Researcher: The target is a universal stress protein from Alicyclobacillaceae: MKRILYATDGSKSAQNAGQMAADIMNGFPEAQLIVLYVSTELAYPYNVGIEDYMEAERARAAEIETNVREELLSKFSPRTEFRYEVGRPALVICEVADEEDVDLVIVGSHGRNAIDRMFLGSVSNAVLQRSKQPVLVVKGV

The starting antibody Fv is: VH: EVKLQESGGGLVQPGGSLKLSCATSGFTFSSYAMYWVRQTPEKRLEWVAYIGKNRRRTYYPDTVKGRFTISRDNAKNTLYLQMSRLKSEDTAMYYCARFSISKPLDYWGQGTTVTVSS VL: DIVLTQSPSSLSASLGDTITITCHASQNFIFRASWYQQKPGNIPKLLIYKLIFLQTGVPSRFSGSGSGTGFTLTISSLQPEDIATYYCQQGPPYGFTFGGGTKLEIK

The two are predicted to dock like this:
């Protein structure tokens, strides 16, 4: 276990996946962790200019990086790198996994709420179907 | 300063072979995926090979698959392209280029010319 | 592979003009859109990546925009050093293509 990709959208379900990634890093002292946030083009609001949307997403990525560094990097620096990408999340996750030549991809499932169904989210399911690497899907409560 | 320098181009007959090299400096070569990209005499740009950074995962378009082989030596900071069964349509300027998903092809080499003619 | 249709194939404009170059893609990978500049006798250089972001050292008079399958490069306040051929690029890492190029001349 040398390189691990943990993809997060900042949600509670992604935070659970983050804790699992930390536990695995404890078990593999030489492993490198890549934390990936993907801005989805699918969430682009119709009444906001593309430049304003992208600036807000950069700010959100910076916030997620800060939170992850406070929770993960205090234990695993310098073994952790943060990446921000934009596109279709499942596609980008798999392409970063190929580019970085990772051994494992870690993603969360959708959490439960009044809007969600009790199923794997579309991103985690698509990552399972597309990934050339092992995938660990961490279920939320 | 990021630098990429190709070499190994030349004139070859159809069906011949050439091996191109790309010497790199000014960045951590093993931290980047790499491409070969060619520019035809008509000035069209086409990718011809990709190699990932560690396990050397490779990809090719159908136009060159089975004839071209990309490889790398991370200890020597050098990228290679082995070209076989060359055709006249392979005549082009060949560039190596650095790649990441966030900034595709952000640095290019100077290029080396391959001419395939009788 | 993705098909890019770049237009116009050539363009002549005056200093100080604002010009646009357009690409249409056969598939939507809008946030993978890039633009490259190739000055006469030189190698291609990255100008714009992820549709709108300028590469280091690129003047702010260059901008990118687009939605869906269409995207554009805009050059405002055209300068003599902007004489070049411009290429759009879009697509997934192992299936991207380049547009056919736009040769820009300044009269």
């Amino acid at each position: 276990m040398k390189r691990i990709l943990y993809a997060t959208d900042g949600s509670k379900s992604a935070q659970n996946a983050g804790q699992m990634a930390a536990d695995i890093m404890n078990g593999f002292p030489e492993a490198q962790l890549i934390v990936l946030y993907v801005s989805t083009e699918l969430a682009y609001p119709y009444n906001v200019g593309i430049e304003d949307y992208m600036e807000a997403e950069r700010a959100r990525a910076a916030e997620i990086e800060t939170n992850v560094r406070e929770e993960l990097l205090s234990k695993f620096s310098p073994r952790t790198e943060f990446r921000y990408e934009v596109g279709r999340p499942a596609l980008v996750i798999c392409e970063v996994a190929d580019e970085e030549d990772v051994d494992l991809v870690i993603v969360g499932s959708h959490g439960r709420n009044a809007i969600d169904r009790m199923f794997l989210g579309s991103v985690s399911n698509a990552v399972l179907q597309r990934s050339k690497q092992p995938v660990l899907v961490v279920k939320g409560v | 300063e990021v630098k990429l320098q190709e070499s190994g181009g030349g004139l070859v007959q159809p069906g011949g072979s050439l091996k191109l090299s790309c010497a790199t400096s000014g960045f951590t070569f093993s931290s980047y995926a790499m491409y070969w990209v060619r520019q035809t005499p008509e000035k069209r740009l086409e990718w011809v090979a990709y190699i990932g950074k560690n396990r050397r995962r490779t990809y090719y378009p159908d136009t060159v698959k089975g004839r071209f082989t990309i490889s790398r030596d991370n200890a020597k900071n050098t990228l290679y392209l082995q070209m076989s069964r060359l055709k006249s349509e392979d005549t082009a300027m060949y560039y190596c280029a650095r790649f990441s998903i966030s900034k595709p092809l952000d640095y290019w080499g100077q290029g080396t010319t391959v001419t395939v003619s009788s | 592979d993705i098909v890019l249709t770049q237009s116009p194939s050539s363009l002549s404009a005056s200093l100080g003009d604002t010009i646009t170059i357009t690409c249409h893609a056969s598939q939507n990978f809008i946030f993978r859109a890039s633009w490259y500049q190739q000055k006469p006798g030189n190698i291609p250089k990255l100008l714009i990546y992820k549709l709108i972001f300028l590469q280091t050292g690129v003047p702010s008079r260059f901008s990118g925009s687009g939605s869906g399958t269409g995207f554009t490069l805009t050059i405002s306040s055209l300068q003599p050093e902007d004489i070049a051929t411009y290429y759009c690029q879009q697509g997934p890492p192992y299936g991207f293509t380049f547009g056919g190029g736009t040769k820009l001349e300044i009269k």

Modeller: All structures and outcomes here are computational predictions of the interface, not measurements.

Researcher: Numbering each chain sequentially, does R to S at position 32 of VL leave binding intact?

Modeller: No, it is predicted to impair binding. VL R32 forms a salt bridge with E95 on a target helix, whereas serine, short and uncharged, finds no steady partner. Losing that pairing probably matters, though nearby VL contacts also slip. The starting design remains the running best.

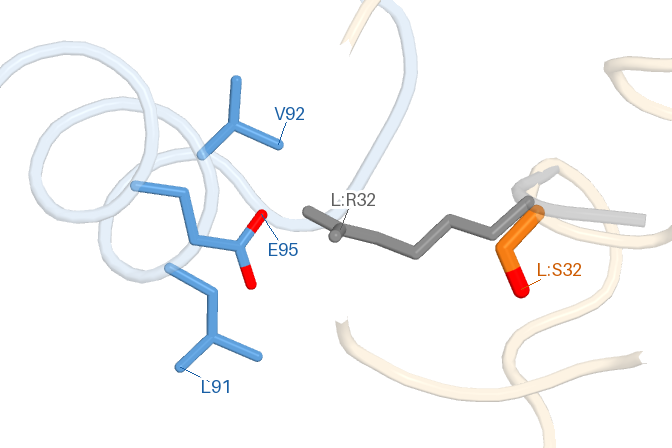
VL R to S at position 32 near target L91, V92 and E95, with the old side chain gray, the new orange and the target blue. Throughout, dashed lines are the polar contacts of just the one model drawn; the text follows the consensus of the predictions, so the two can differ.

Researcher: In which direction do R to G at position 55 and R to V at position 57 of VH, with I to F at position 52 of VL, push binding?

Modeller: Upward, in the prediction. VH V57 gives up arginine's salt bridge to target D98 but escapes the like charge of target K132 and lies against D98. Both new VH residues make backbone hydrogen bonds to target D101. VL F52 adds target I50 to its contacts with E51 and M54. No single mutation can take the credit, and all three enter the running best.

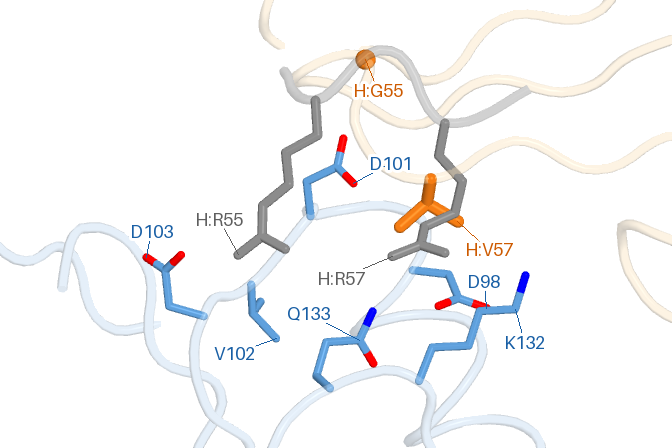
VH R to G at position 55 and R to V at position 57, near target D98, D101 and K132.

Researcher: Does I to V at position 101 of VH disrupt association with the target?

Modeller: No, modelled association is promoted, so valine is carried forward. This CDR-H3 residue still rests against target E85, E95 and V96, and meets E99 through a backbone hydrogen bond rather than packing. VL K50 also regains a salt bridge to target E85. The smaller side chain may seat more comfortably.

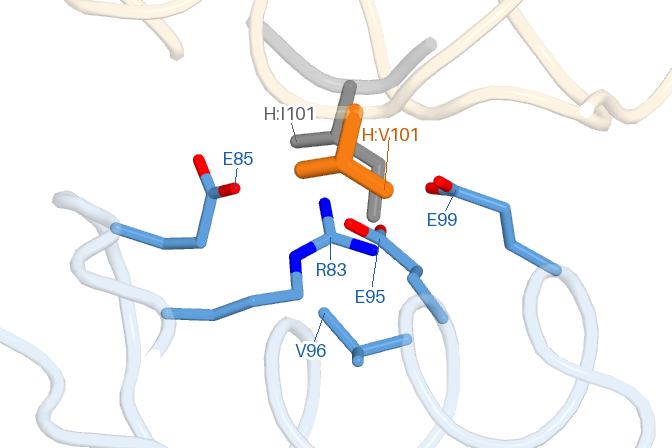
VH I to V at position 101, among target E85, E95, V96 and E99.

Researcher: Any binding benefit from V to Y at position 101 of VH?

Modeller: None. It's a large predicted liability. Tyrosine keeps valine's contacts, reaches target V92 and hydrogen bonds to target E95, so lost contacts don't explain it. I infer that the site is too tight for a ring.

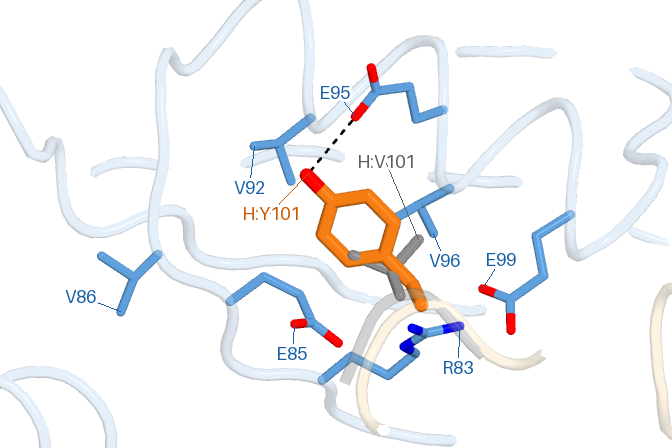
VH V to Y at position 101, among target E85, V92, E95 and V96.

Researcher: Does G to S at position 52 of VH leave binding intact?

Modeller: Yes, and it is expected to improve it, so serine joins the running best. Glycine only grazes target D98 and E99. Serine settles against E99 and hydrogen bonds to D101 in the target's loop, while VH K53 gains a backbone bond to that same aspartate. A small hydroxyl seems well suited to this acidic patch.

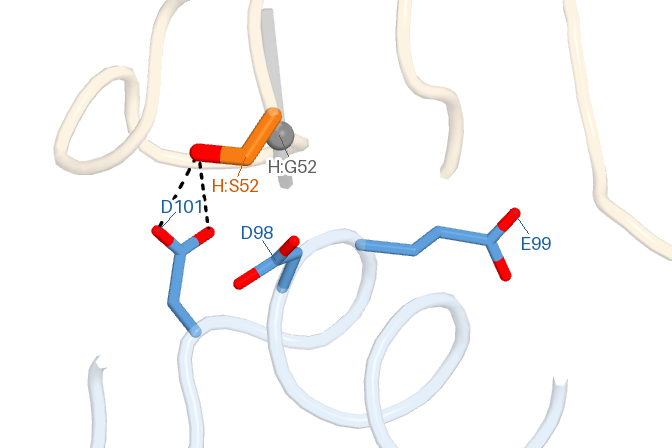
VH G to S at position 52, beside target D98, E99 and D101.

Researcher: Which way does F to H at position 99 of VH push binding?

Modeller: Nowhere; predicted binding stays put. Either ring merely brushes target E95 and E99, and histidine's polarity earns no new bond. The running best keeps phenylalanine.

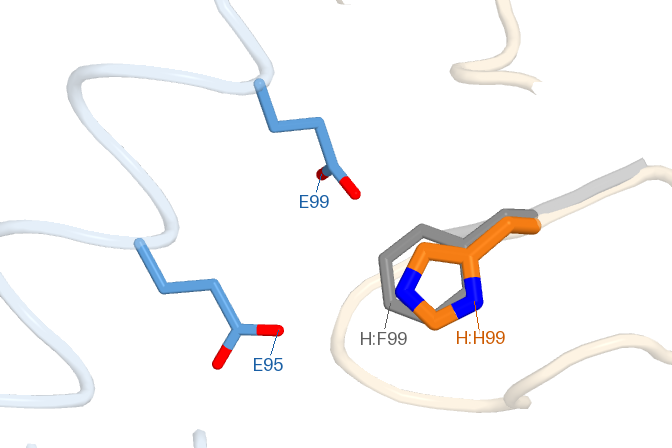
VH F to H at position 99, near target E95 and E99.

Researcher: Does F to Y at position 29 of VL disrupt association?

Modeller: No, computed association is essentially unaffected. Both CDR-L1 rings lean on target R88, and tyrosine also reaches target L91. That extra touch apparently adds little, and phenylalanine stays.

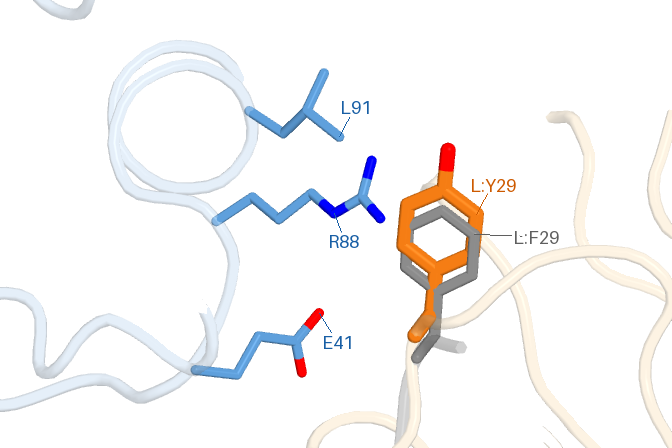
VL F to Y at position 29, near target R88 and L91.

Researcher: Any benefit from G to V at position 55, V to I at position 57 and T to F at position 58, all in VH?

Modeller: None. Together they're a predicted liability. VH V55 makes a backbone bond to target D101 and VH I57 extends from target D98 to K132, but VH F58 finds no lasting partner. Meanwhile VH K53 loses its backbone bond to target D101, and VL Y94 switches from target D98 to R130. Added bulk may unsettle CDR-H2, though no one mutation can be blamed.

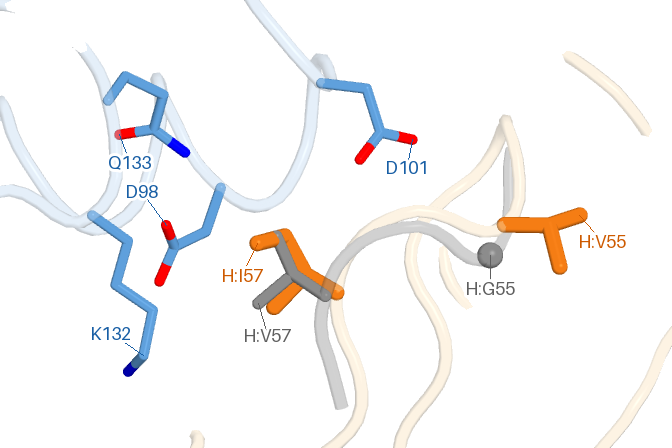
VH G to V at position 55 and V to I at position 57, near target D98, D101 and K132.

Researcher: Does S to A at position 100 of VH leave binding intact?

Modeller: Yes, essentially untouched in the model. Both residues only skim target E99, so the hydroxyl looks dispensable. The running best is unchanged.

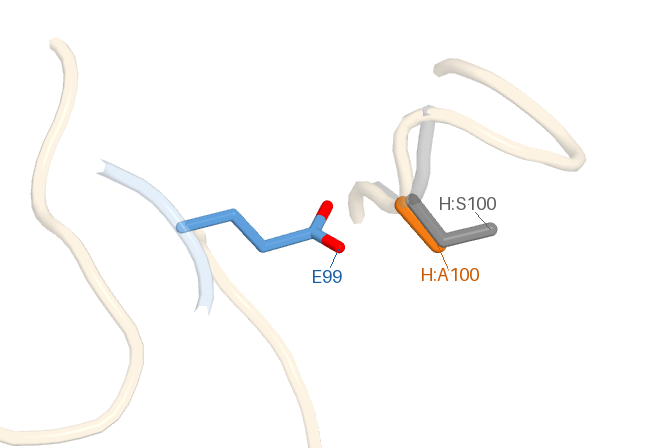
VH S to A at position 100, near target E99.

Researcher: In which direction does Y to R at position 94 of VL push binding?

Modeller: Neither; the prediction holds level, and tyrosine stays. Its hydrogen bond from CDR-L3 to target D98 becomes a salt bridge, and arginine also bonds to the backbone of target R130. But it sits near the positive target R130 and K132, which may cancel the gain.

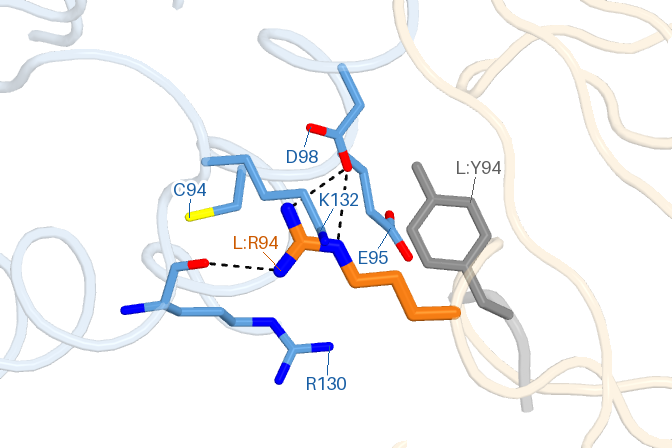
VL Y to R at position 94, near target D98, R130 and K132.

Researcher: Does V to K at position 57 of VH disrupt association?

Modeller: Yes, modelled association is disrupted, so valine stays. Lysine touches target D98 as valine does, without forming a salt bridge, and VH Y59 loses contact with target K132. As with the original arginine, a positive charge may sit poorly so near that target lysine.

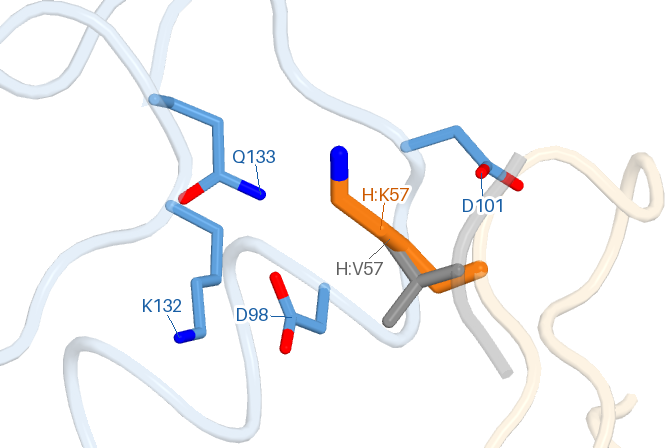
VH V to K at position 57, near target D98 and K132.

Researcher: Any benefit from F to K at position 52 of VL?

Modeller: No predicted benefit, no harm. This CDR-L2 residue still meets target E51 and M54, trading hydrophobic contact with target I50 for a salt bridge to E51. The exchange seems even, and phenylalanine is kept.

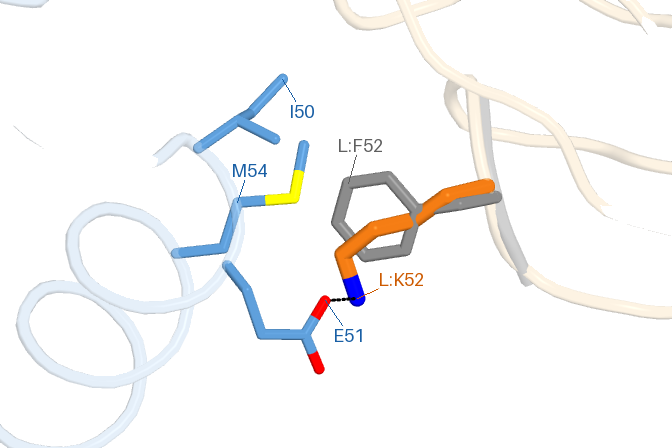
VL F to K at position 52, beside target I50, E51 and M54.

Researcher: Does F to L at position 53 of VL leave binding intact?

Modeller: Yes, it is computed to be about the same. In the running best, which stands, phenylalanine hardly reaches target R58, so little is lost when leucine makes no steady contact.

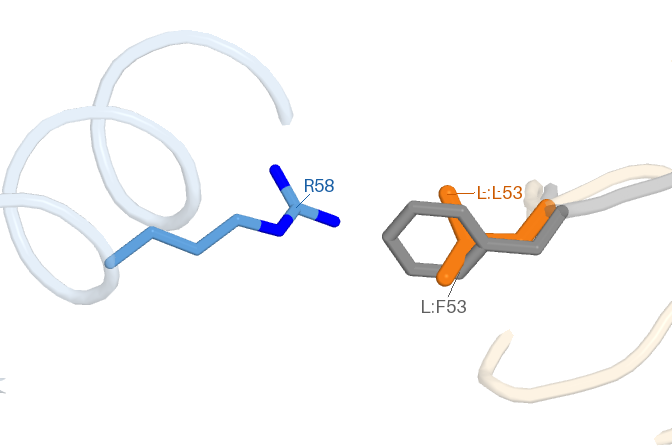
VL F to L at position 53, near target R58.

Researcher: Which way does F to L at position 99 of VH, with I to L at position 30 and F to Y at position 53 of VL, push binding?

Modeller: Downward, by prediction, so none is adopted. VL Y53 gains a hydrogen bond to target R58, and VL L30 stays at the fringe of target E41. VH L99 loses its faint contacts, and VH S102 loses its hydrogen bond to target E85. Those losses may contribute, but the mutations can't be judged separately.

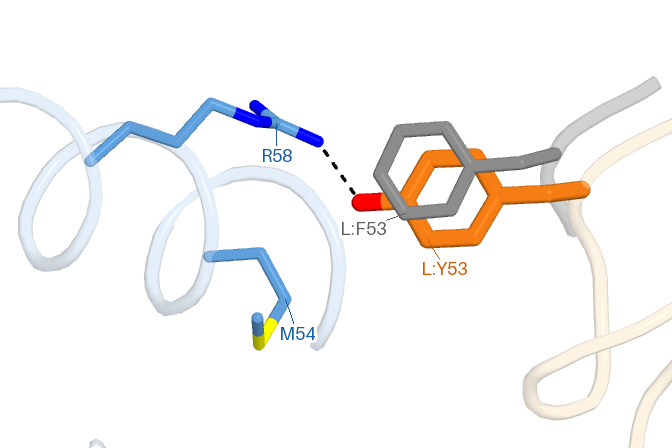
VL F to Y at position 53, near target M54 and R58.

Researcher: Does F to R at position 99 of VH disrupt association?

Modeller: Yes, disruption is expected. Despite the target glutamates nearby, arginine forms no salt bridge, just grazing target E99 and leaving E95. Such faint contacts explain little. Since histidine is tolerated, a ring here may help support CDR-H3.

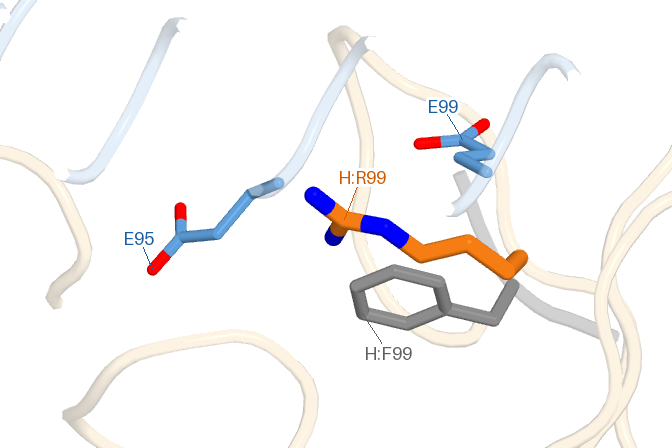
VH F to R at position 99, near target E95 and E99.

Researcher: Any benefit from V to W at position 101 of VH?

Modeller: None. Predicted binding falls sharply. Like tyrosine, tryptophan adds contact with target V92, but VH S102 loses its bond to target E85. With valine ahead of isoleucine and both aromatics far behind, the likely issue is limited room between the target's helix and strand.

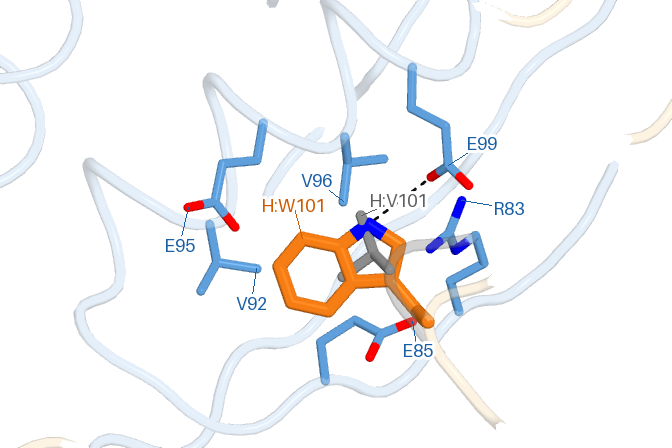
VH V to W at position 101, among target E85, V92, E95 and V96.

Researcher: Does S to R at position 102 of VH, with K to Y at position 50 and F to P at position 53 of VL, leave binding intact?

Modeller: Yes, the prediction hardly moves, and the running best stands. VH R102 replaces serine's hydrogen bond to target E85 with a salt bridge and bonds to the backbone of target Y84. VL Y50 gives up lysine's salt bridge to that same glutamate, and VL P53 has no steady contact. One chain may simply take over the charge pairing from the other.

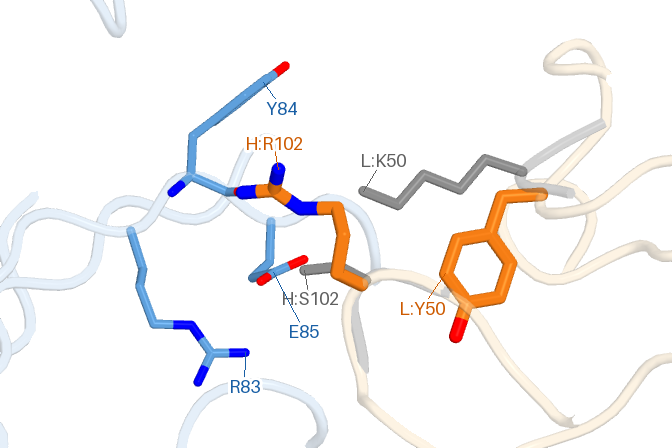
VH S to R at position 102 and VL K to Y at position 50, near target Y84 and E85.

Researcher: Which design is best overall?

Modeller: The one from round five, predicted to bind far better than the start, with a confidently modelled interface. It carries VH S52, G55, V57 and V101, and VL F52: VH: EVKLQESGGGLVQPGGSLKLSCATSGFTFSSYAMYWVRQTPEKRLEWVAYISKNGRVTYYPDTVKGRFTISRDNAKNTLYLQMSRLKSEDTAMYYCARFSVSKPLDYWGQGTTVTVSS VL: DIVLTQSPSSLSASLGDTITITCHASQNFIFRASWYQQKPGNIPKLLIYKLFFLQTGVPSRFSGSGSGTGFTLTISSLQPEDIATYYCQQGPPYGFTFGGGTKLEIK

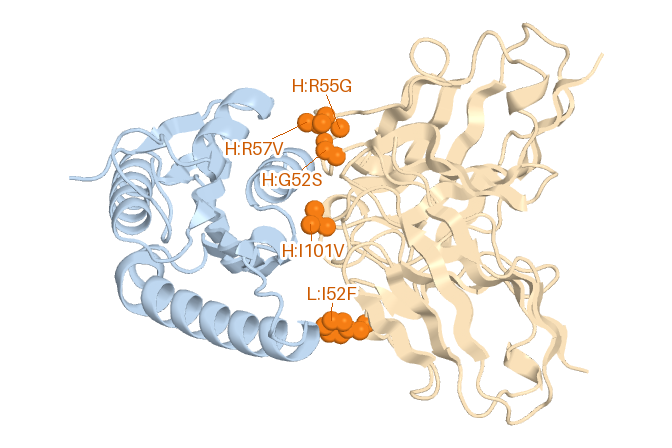
The final complex, with the target pale blue, the binder pale orange and side chains that differ from the start as orange spheres.

Researcher: What does this target want from a binder?

Modeller: The predictions favor polar partners for its acidic surface: VL R32 for target E95, VL K50 and VH S102 for target E85, and VH K53 and R56 for target E100 and D103. Target D101 takes hydrogen bonds from VH S52 and the CDR-H2 backbone, and target D98 from VH Y59 and VL Y94. VL F31, L51 and F52 cover the hydrophobic patch around target I50 and M54, though lysine also serves at VL 52.

They also favor compact hydrophobic side chains at VH 57 and 101, and a ring at VH 99. They argue against aromatics at VH 101, lysine at VH 57, arginine at VH 99 and giving up VL R32's salt bridge. Extra contacts or charges alone bring no reliable predicted gain.